Designing a minibinder against TsaB

Our target was TsaB, the tRNA (adenosine(37)-N6)-threonylcarbamoyltransferase complex dimerization subunit type 1, from Candidatus Gottesmanbacteria.

The target sequence: MKSVILSIDTSDRMKSVITLDVEGRIEKLTVETPLRSGTAVLSGIESLLAKNSLKMGDITDIRVATGPGSYTGLRVGASIANTFSWLLKVPVNDEPIGTYVTQHHYPVQ

The starting minibinder: SSEEEEAEAKLFAKLFVANYSDASEEMLEEVREALKKTLEFMEKNGIDFEKHKATYEAVKKKVDELMKKLKEQQ

Computed backbone of the complex, before any changes:
Amino acid sequence: MKSVILSIDTSDRMKSVITLDVEGRIEKLTVETPLRSGTAVLSGIESLLAKNSLKMGDITDIRVATGPGSYTGLRVGASIANTFSWLLKVPVNDEPIGTYVTQHHYPVQ
Amino acid sequence: SSEEEEAEAKLFAKLFVANYSDASEEMLEEVREALKKTLEFMEKNGIDFEKHKATYEAVKKKVDELMKKLKEQQ
């Protein structure tokens, strides 16, 4: 199975970083707009997958920033990442499937 | 099983909103909208949204309950 790691960093309210790691080849996309429910982040994810001829189902792992950073930004990012982990049945932040990321004020499990 | 999937949806909704017990009403709205946008995005990309619509409604219901509690505390 090909390793496809999607990383989401919304710790900065005005600049979100999306990273796609395909078998060690890393590609970053910076979204320099106000974070608003994650729409621009989702569009960026779509663009990165398409650029690499990948589908949503090819993702094998999710990473999401847990802090430090924007209170709102981190929670929106966690919301997106946990939903991806749930629907795609892939780990988020190396936790067992079914374990989700809490905010930066909680231990990562 | 449809019953197992429904139970999983309710559990996810409960865990989803647990992250936001200390959140403002504005934050809860942004998080609920993020979930909605993510589910729509998944459907656009081939993930069956109708199967997951019950989860969205369960999360929305939990968020609404939390927002009601916050208003009662003012």

Every structure and binding outcome you will meet here was computed from a model, and none was measured.

We began with E8K, A34L, F41N and N45F, which in silico lowered affinity sharply, so the starting design remained the parent, our best so far. The binder's Glu8 had formed a salt bridge with target Lys89, and its Phe41 had rested against target Leu42, Glu46, Met56 and Phe84. The variant could not be placed reliably, so charge repulsion and lost hydrophobic packing were only suspects.

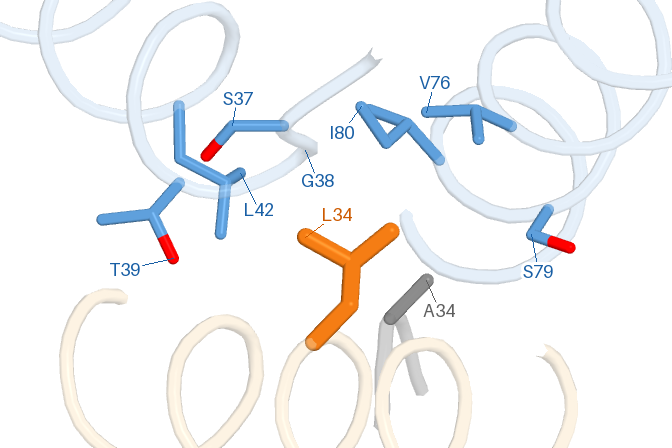
A34L near target Ser37, Val76 and Ile80, with the old side chain gray, the new one orange and target residues blue. Throughout, dashed lines are the polar contacts of just the one model drawn; only those that persist from model to model count as bonds in the text.

The round two variant, with F12W, L39E, F41Y and H52A, probably bound far worse, by prediction, and was dropped. No dependable pose emerged. The binder's Phe12 and His52 had both met target Trp86, and its Leu39 had lain against target Thr83 and Leu87, where a charge might be costly to bury.

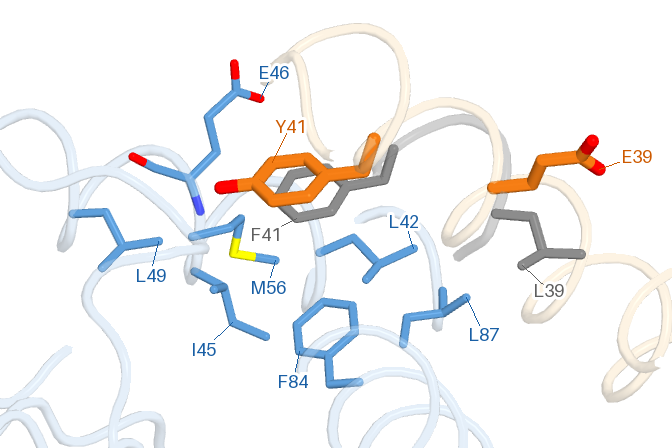
F41Y and L39E with target Leu42, Met56, Phe84 and Leu87.

Round three set N19V, D22N, E30L and T38S against the parent, and predicted binding strongly favored the parent. The binder's loop residue Asp22 had paired with target Arg75, a salt bridge that neutral asparagine cannot make. With the pose uncertain, though, no single substitution could be blamed.

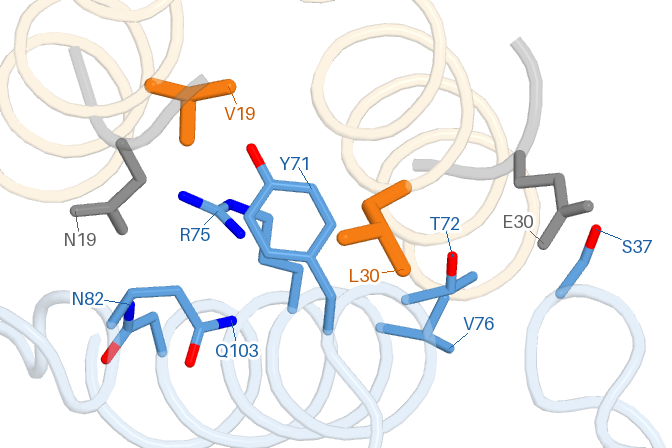
N19V and E30L, laid onto the parent's pose, near target Thr72, Arg75 and Val76.

In round four, A34H with F41E was predicted to roughly preserve affinity, and the parent stayed. The binder sat differently, however. Its position 34 left target Ser37 and Val76 for Lys89, and its Glu41 found no lasting partner, so the tie said little about glutamate in the original site.

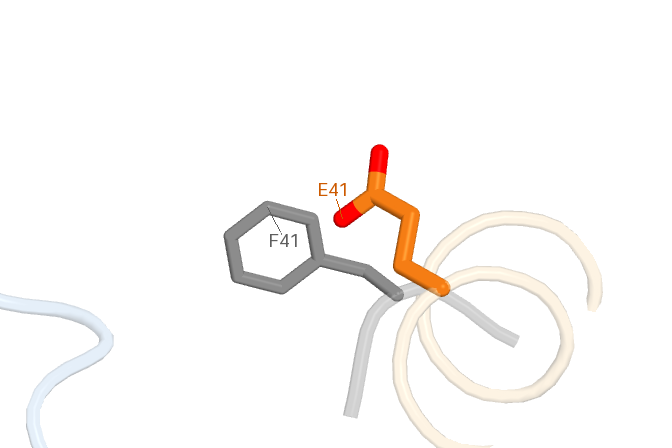
F41E, with the old binder laid onto the new pose and no target residue close enough to draw.

Round five brought F41L and M42H, which lowered computed affinity and were discarded. Both original residues, on the binder's second helix, had covered target Met56 and Phe84. A smaller leucine and a more polar histidine plausibly suited that oily patch less well, though the model offered no trustworthy pose.

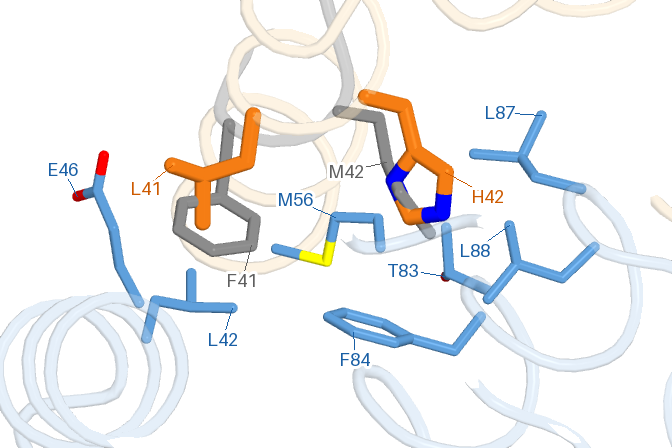
M42H and F41L with target Met56, Phe84, Leu87 and Leu88.

The F12L and E30M variant of round six was expected to bind worse, and was set aside. Its placement was unclear. In the parent, binder Phe12 had nestled against target Asn82, Trp86 and Tyr100, while binder Glu30 only grazed the target, making the lost ring the likelier cause.

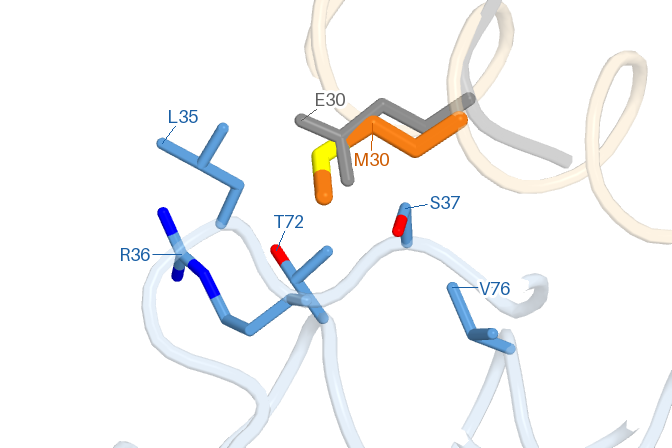
E30M near target Arg36, Ser37, Thr72 and Val76.

Round seven compared Y20F, E30I, L35F and N45M with the parent, and the predicted advantage went to the variant, which became the new parent. Binder Phe20 stayed against target Arg75, giving up the tyrosine's hydrogen bond, and binder Phe35 kept the contact with target Thr83. The new Ile30 settled onto target Arg36 and Thr72, while the new Met45 reached target Glu46 as well as Met56. Elsewhere, binder Leu15 picked up target Tyr100. Broader nonpolar packing may have helped, but the credit belonged to the group.

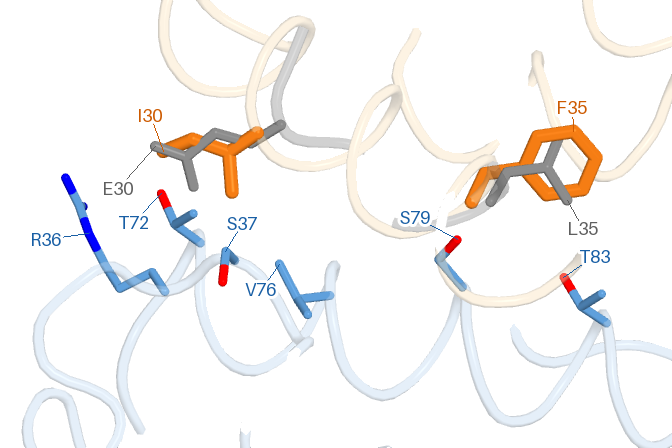
E30I and L35F with target Arg36, Thr72 and Thr83.

In round eight, F16V with K37N was predicted to leave affinity about the same, and neither was kept. Shrinking binder Phe16 lost its contact with target Ser79, while binder Asn37 hydrogen-bonded to the backbone of target Ser37 and leaned on target Thr39. A loss and a gain may have cancelled.

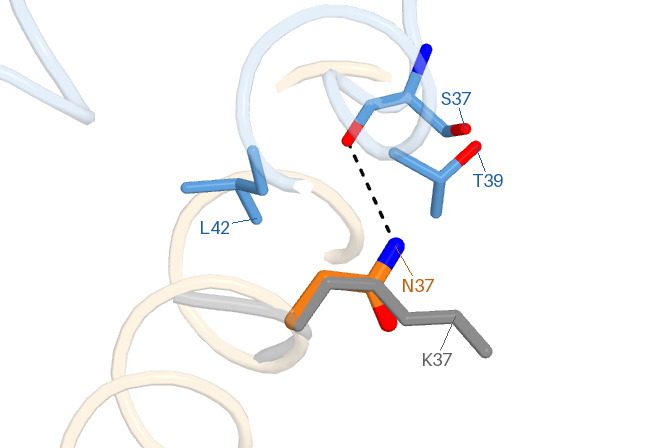
K37N beside target Ser37, Thr39 and Leu42.

Round nine tried F12L, F35L, K44E and T55I, and in silico affinity fell steeply, leaving the parent in place. There was no reliable pose to inspect. Binder Lys44 had formed a salt bridge with target Glu46, so reversing its charge could have brought repulsion, and binder Phe12 and Thr55 had both supported target Trp86.

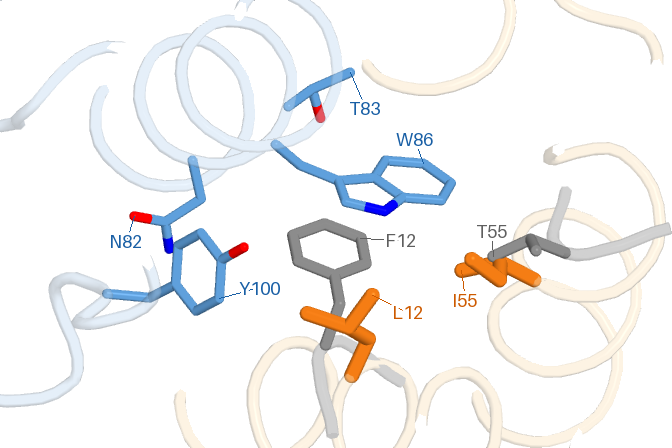
F12L and T55I with target Asn82, Thr83, Trp86 and Tyr100.

The V17G and K71R variant of round ten probably bound about equally, according to the model, and was not adopted. Neither position, on the binder's first and third helices respectively, held a steady contact with the target before or after.

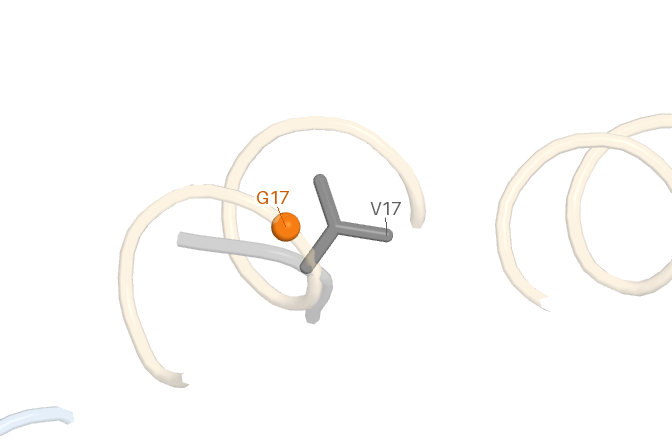
V17G, with no target residue near enough to draw.

Round eleven put L39G alone against the parent, and the parent won on predicted binding. Binder Leu39 had only brushed target Thr83, Trp86 and Leu87, and glycine lost even that. Such light contacts hardly explained the result; perhaps glycine also loosened the second helix or the binder's core.

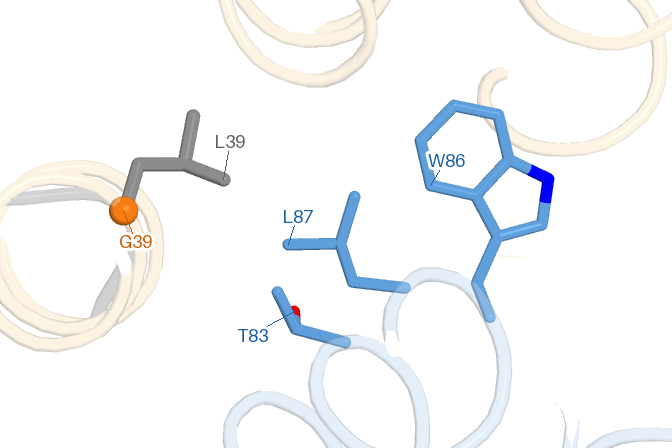
L39G near target Thr83, Trp86 and Leu87.

In round twelve, F12L with M42I was predicted to reduce affinity, and was rejected. Binder Leu12 still met target Trp86 and Tyr100 but no longer Asn82 or Thr83. Binder Ile42 retained target Phe84 and Leu87 but let go of Met56 and Leu88. Both replacements seemed too short to span their sites.

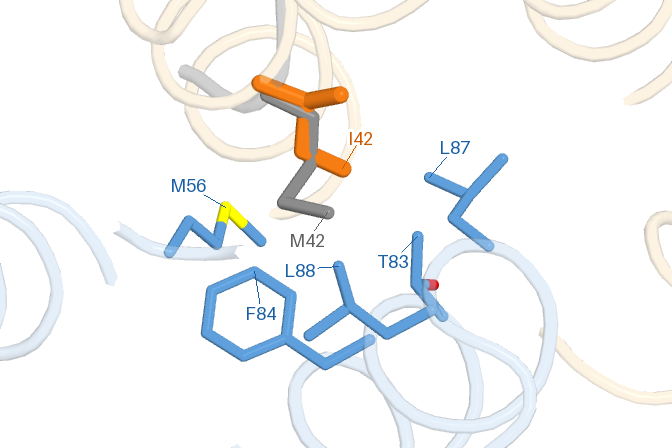
M42I with target Met56, Phe84, Leu87 and Leu88.

Round thirteen made one substitution, F41W, which lowered computed affinity greatly and was not kept. The tryptophan gave up target Leu42, yet added target Ile45 and Leu49 and a hydrogen bond to target Glu46. So the contacts did not explain the fall. The larger ring may have strained the fit, a reason to be wary of judging by contacts alone.

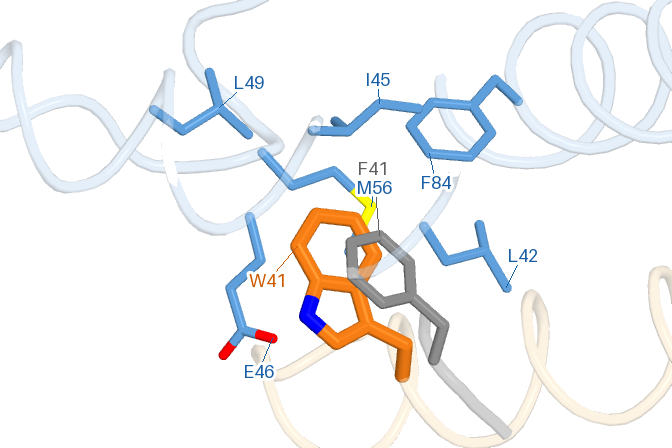
F41W among target Leu42, Ile45, Glu46, Leu49, Met56 and Phe84.

The E8Q and I30Y variant of round fourteen was expected to bind worse, so the parent stood. Binder Tyr30 kept target Arg36 and Thr72 and added Leu35, but binder Gln8 lost the salt bridge to target Lys89. Either the missing charge or the bulkier ring could have been responsible.

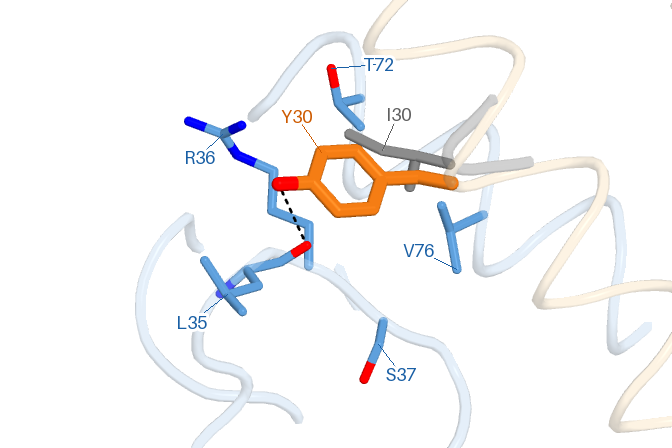
I30Y with target Leu35, Arg36 and Thr72.

Round fifteen matched A34V against the parent, and predicted binding favored the variant, which took over. On the binder's second helix, Ala34 had scarcely reached target Ser37 and Val76. Valine pressed against both and against target Ile80, apparently filling a small hydrophobic gap. Here one substitution earned the credit, whereas the larger leucine and histidine had been tried only alongside other changes.

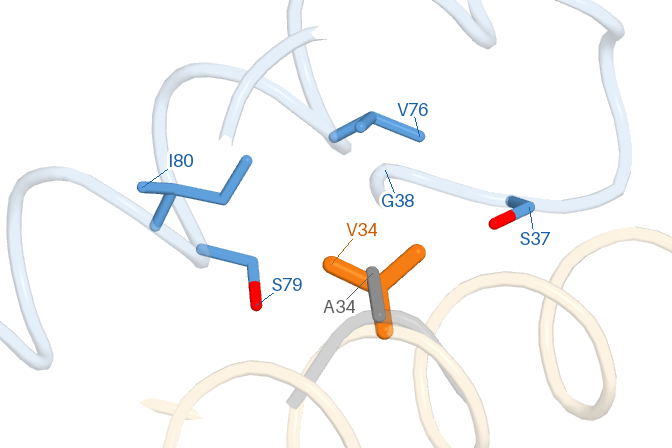
A34V with target Ser37, Val76 and Ile80.

In round sixteen, L15K with V31I was predicted to enhance affinity, and both were carried forward. Binder Lys15 lay against target Tyr100 as the leucine had, something lysine's long hydrocarbon stem allows. Binder Val31 had merely skimmed target Ser79, while the longer isoleucine engaged target Arg75 and Val76. Either could have supplied the gain.

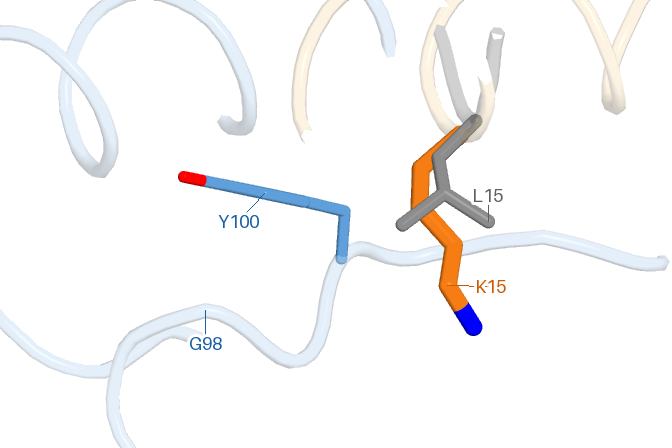
L15K beside target Gly98 and Tyr100.

Round seventeen introduced L11E and K51L, which raised affinity in silico and gave us a new parent. On the binder's third helix, Lys51 had made no lasting target contact, whereas leucine sat against target Trp86, a natural partner for a nonpolar side chain. Binder Glu11 stayed clear of the target, and binder Ile30 and Ile31 lost target Thr72 and Arg75, respectively. The new packing was a plausible cause, though never tested alone.

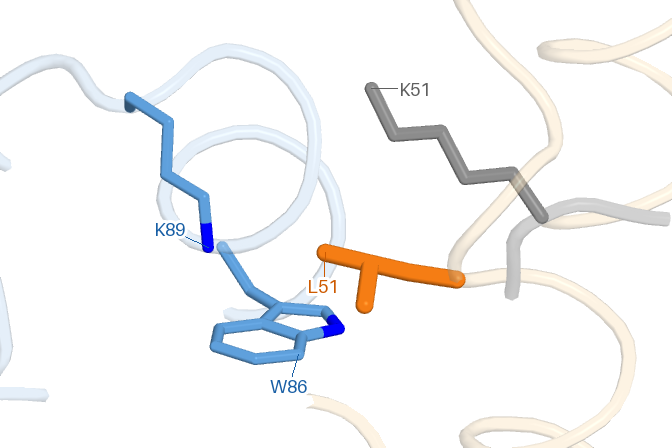
K51L near target Trp86 and Lys89.

The K37N and H52T variant of round eighteen probably bound better, by prediction, and was kept. Where binder Lys37 had made only glancing contact, asparagine again bonded to the backbone of target Ser37 and rested on target Thr39. Binder Thr52 touched target Leu87 more lightly than histidine had. Since K37N had only tied when paired with F16V, its companion substitution or the changed parent evidently mattered.

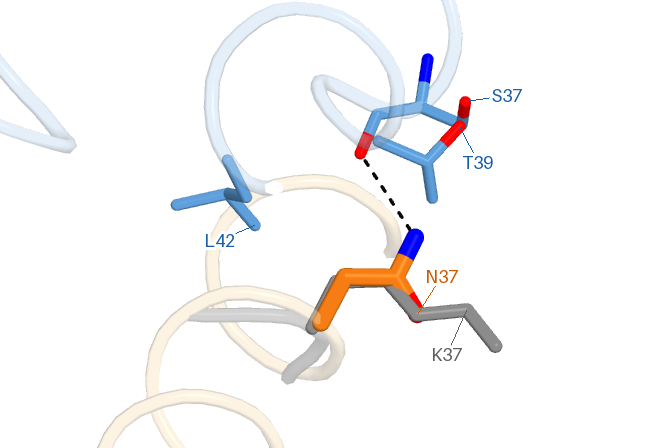
K37N with target Ser37, Thr39 and Leu42.

That variant was the best overall, predicted to bind far better than the start, with a confidently modelled interface. It carried L11E, L15K, Y20F, E30I, V31I, A34V, L35F, K37N, N45M, K51L and H52T.

Its sequence: SSEEEEAEAKEFAKKFVANFSDASEEMLEIIREVFKNTLEFMEKMGIDFELTKATYEAVKKKVDELMKKLKEQQ

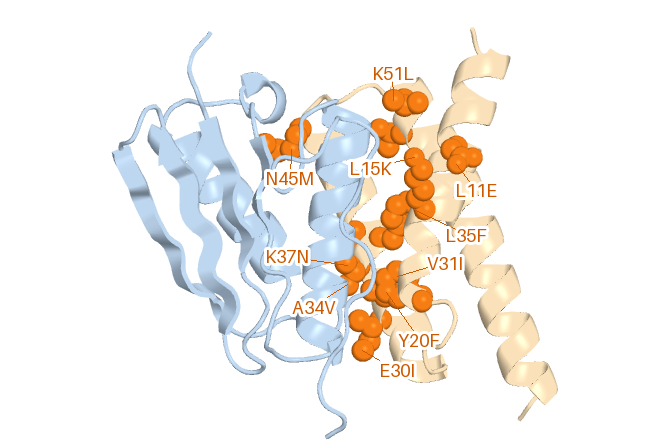
The final complex, with the target pale blue, the binder pale orange and side chains that differ from the start as orange spheres.

So what did this target want? The predictions favored a closely fitted hydrophobic face on the binder's second helix, with Phe41 and Met42 over target Met56 and Phe84, and binder Met45 alongside. Further along, they favored a compact valine at binder position 34 against target Val76 and Ile80, the only gain traced to one substitution. Winning combinations also included binder isoleucines at 30 and 31 and an asparagine at 37 able to bond to the target's backbone.

On the other helices, the predictions favored an aromatic Phe12 and a nonpolar Leu51 against target Trp86, with binder Lys15 on target Tyr100 and binder Asn19 and Phe20 at target Arg75. The best design also kept the salt bridge from binder Lys44 to target Glu46.

What they disfavored most clearly in the binder was tryptophan at 41 and glycine at 39. Less certainly, since these changes came in groups, they disfavored replacing Phe12 or Met42 and removing or reversing the charges at 8, 22 and 44. On the whole, they favored keeping the large anchors and adding modest nonpolar bulk where a side chain fell just short of the target.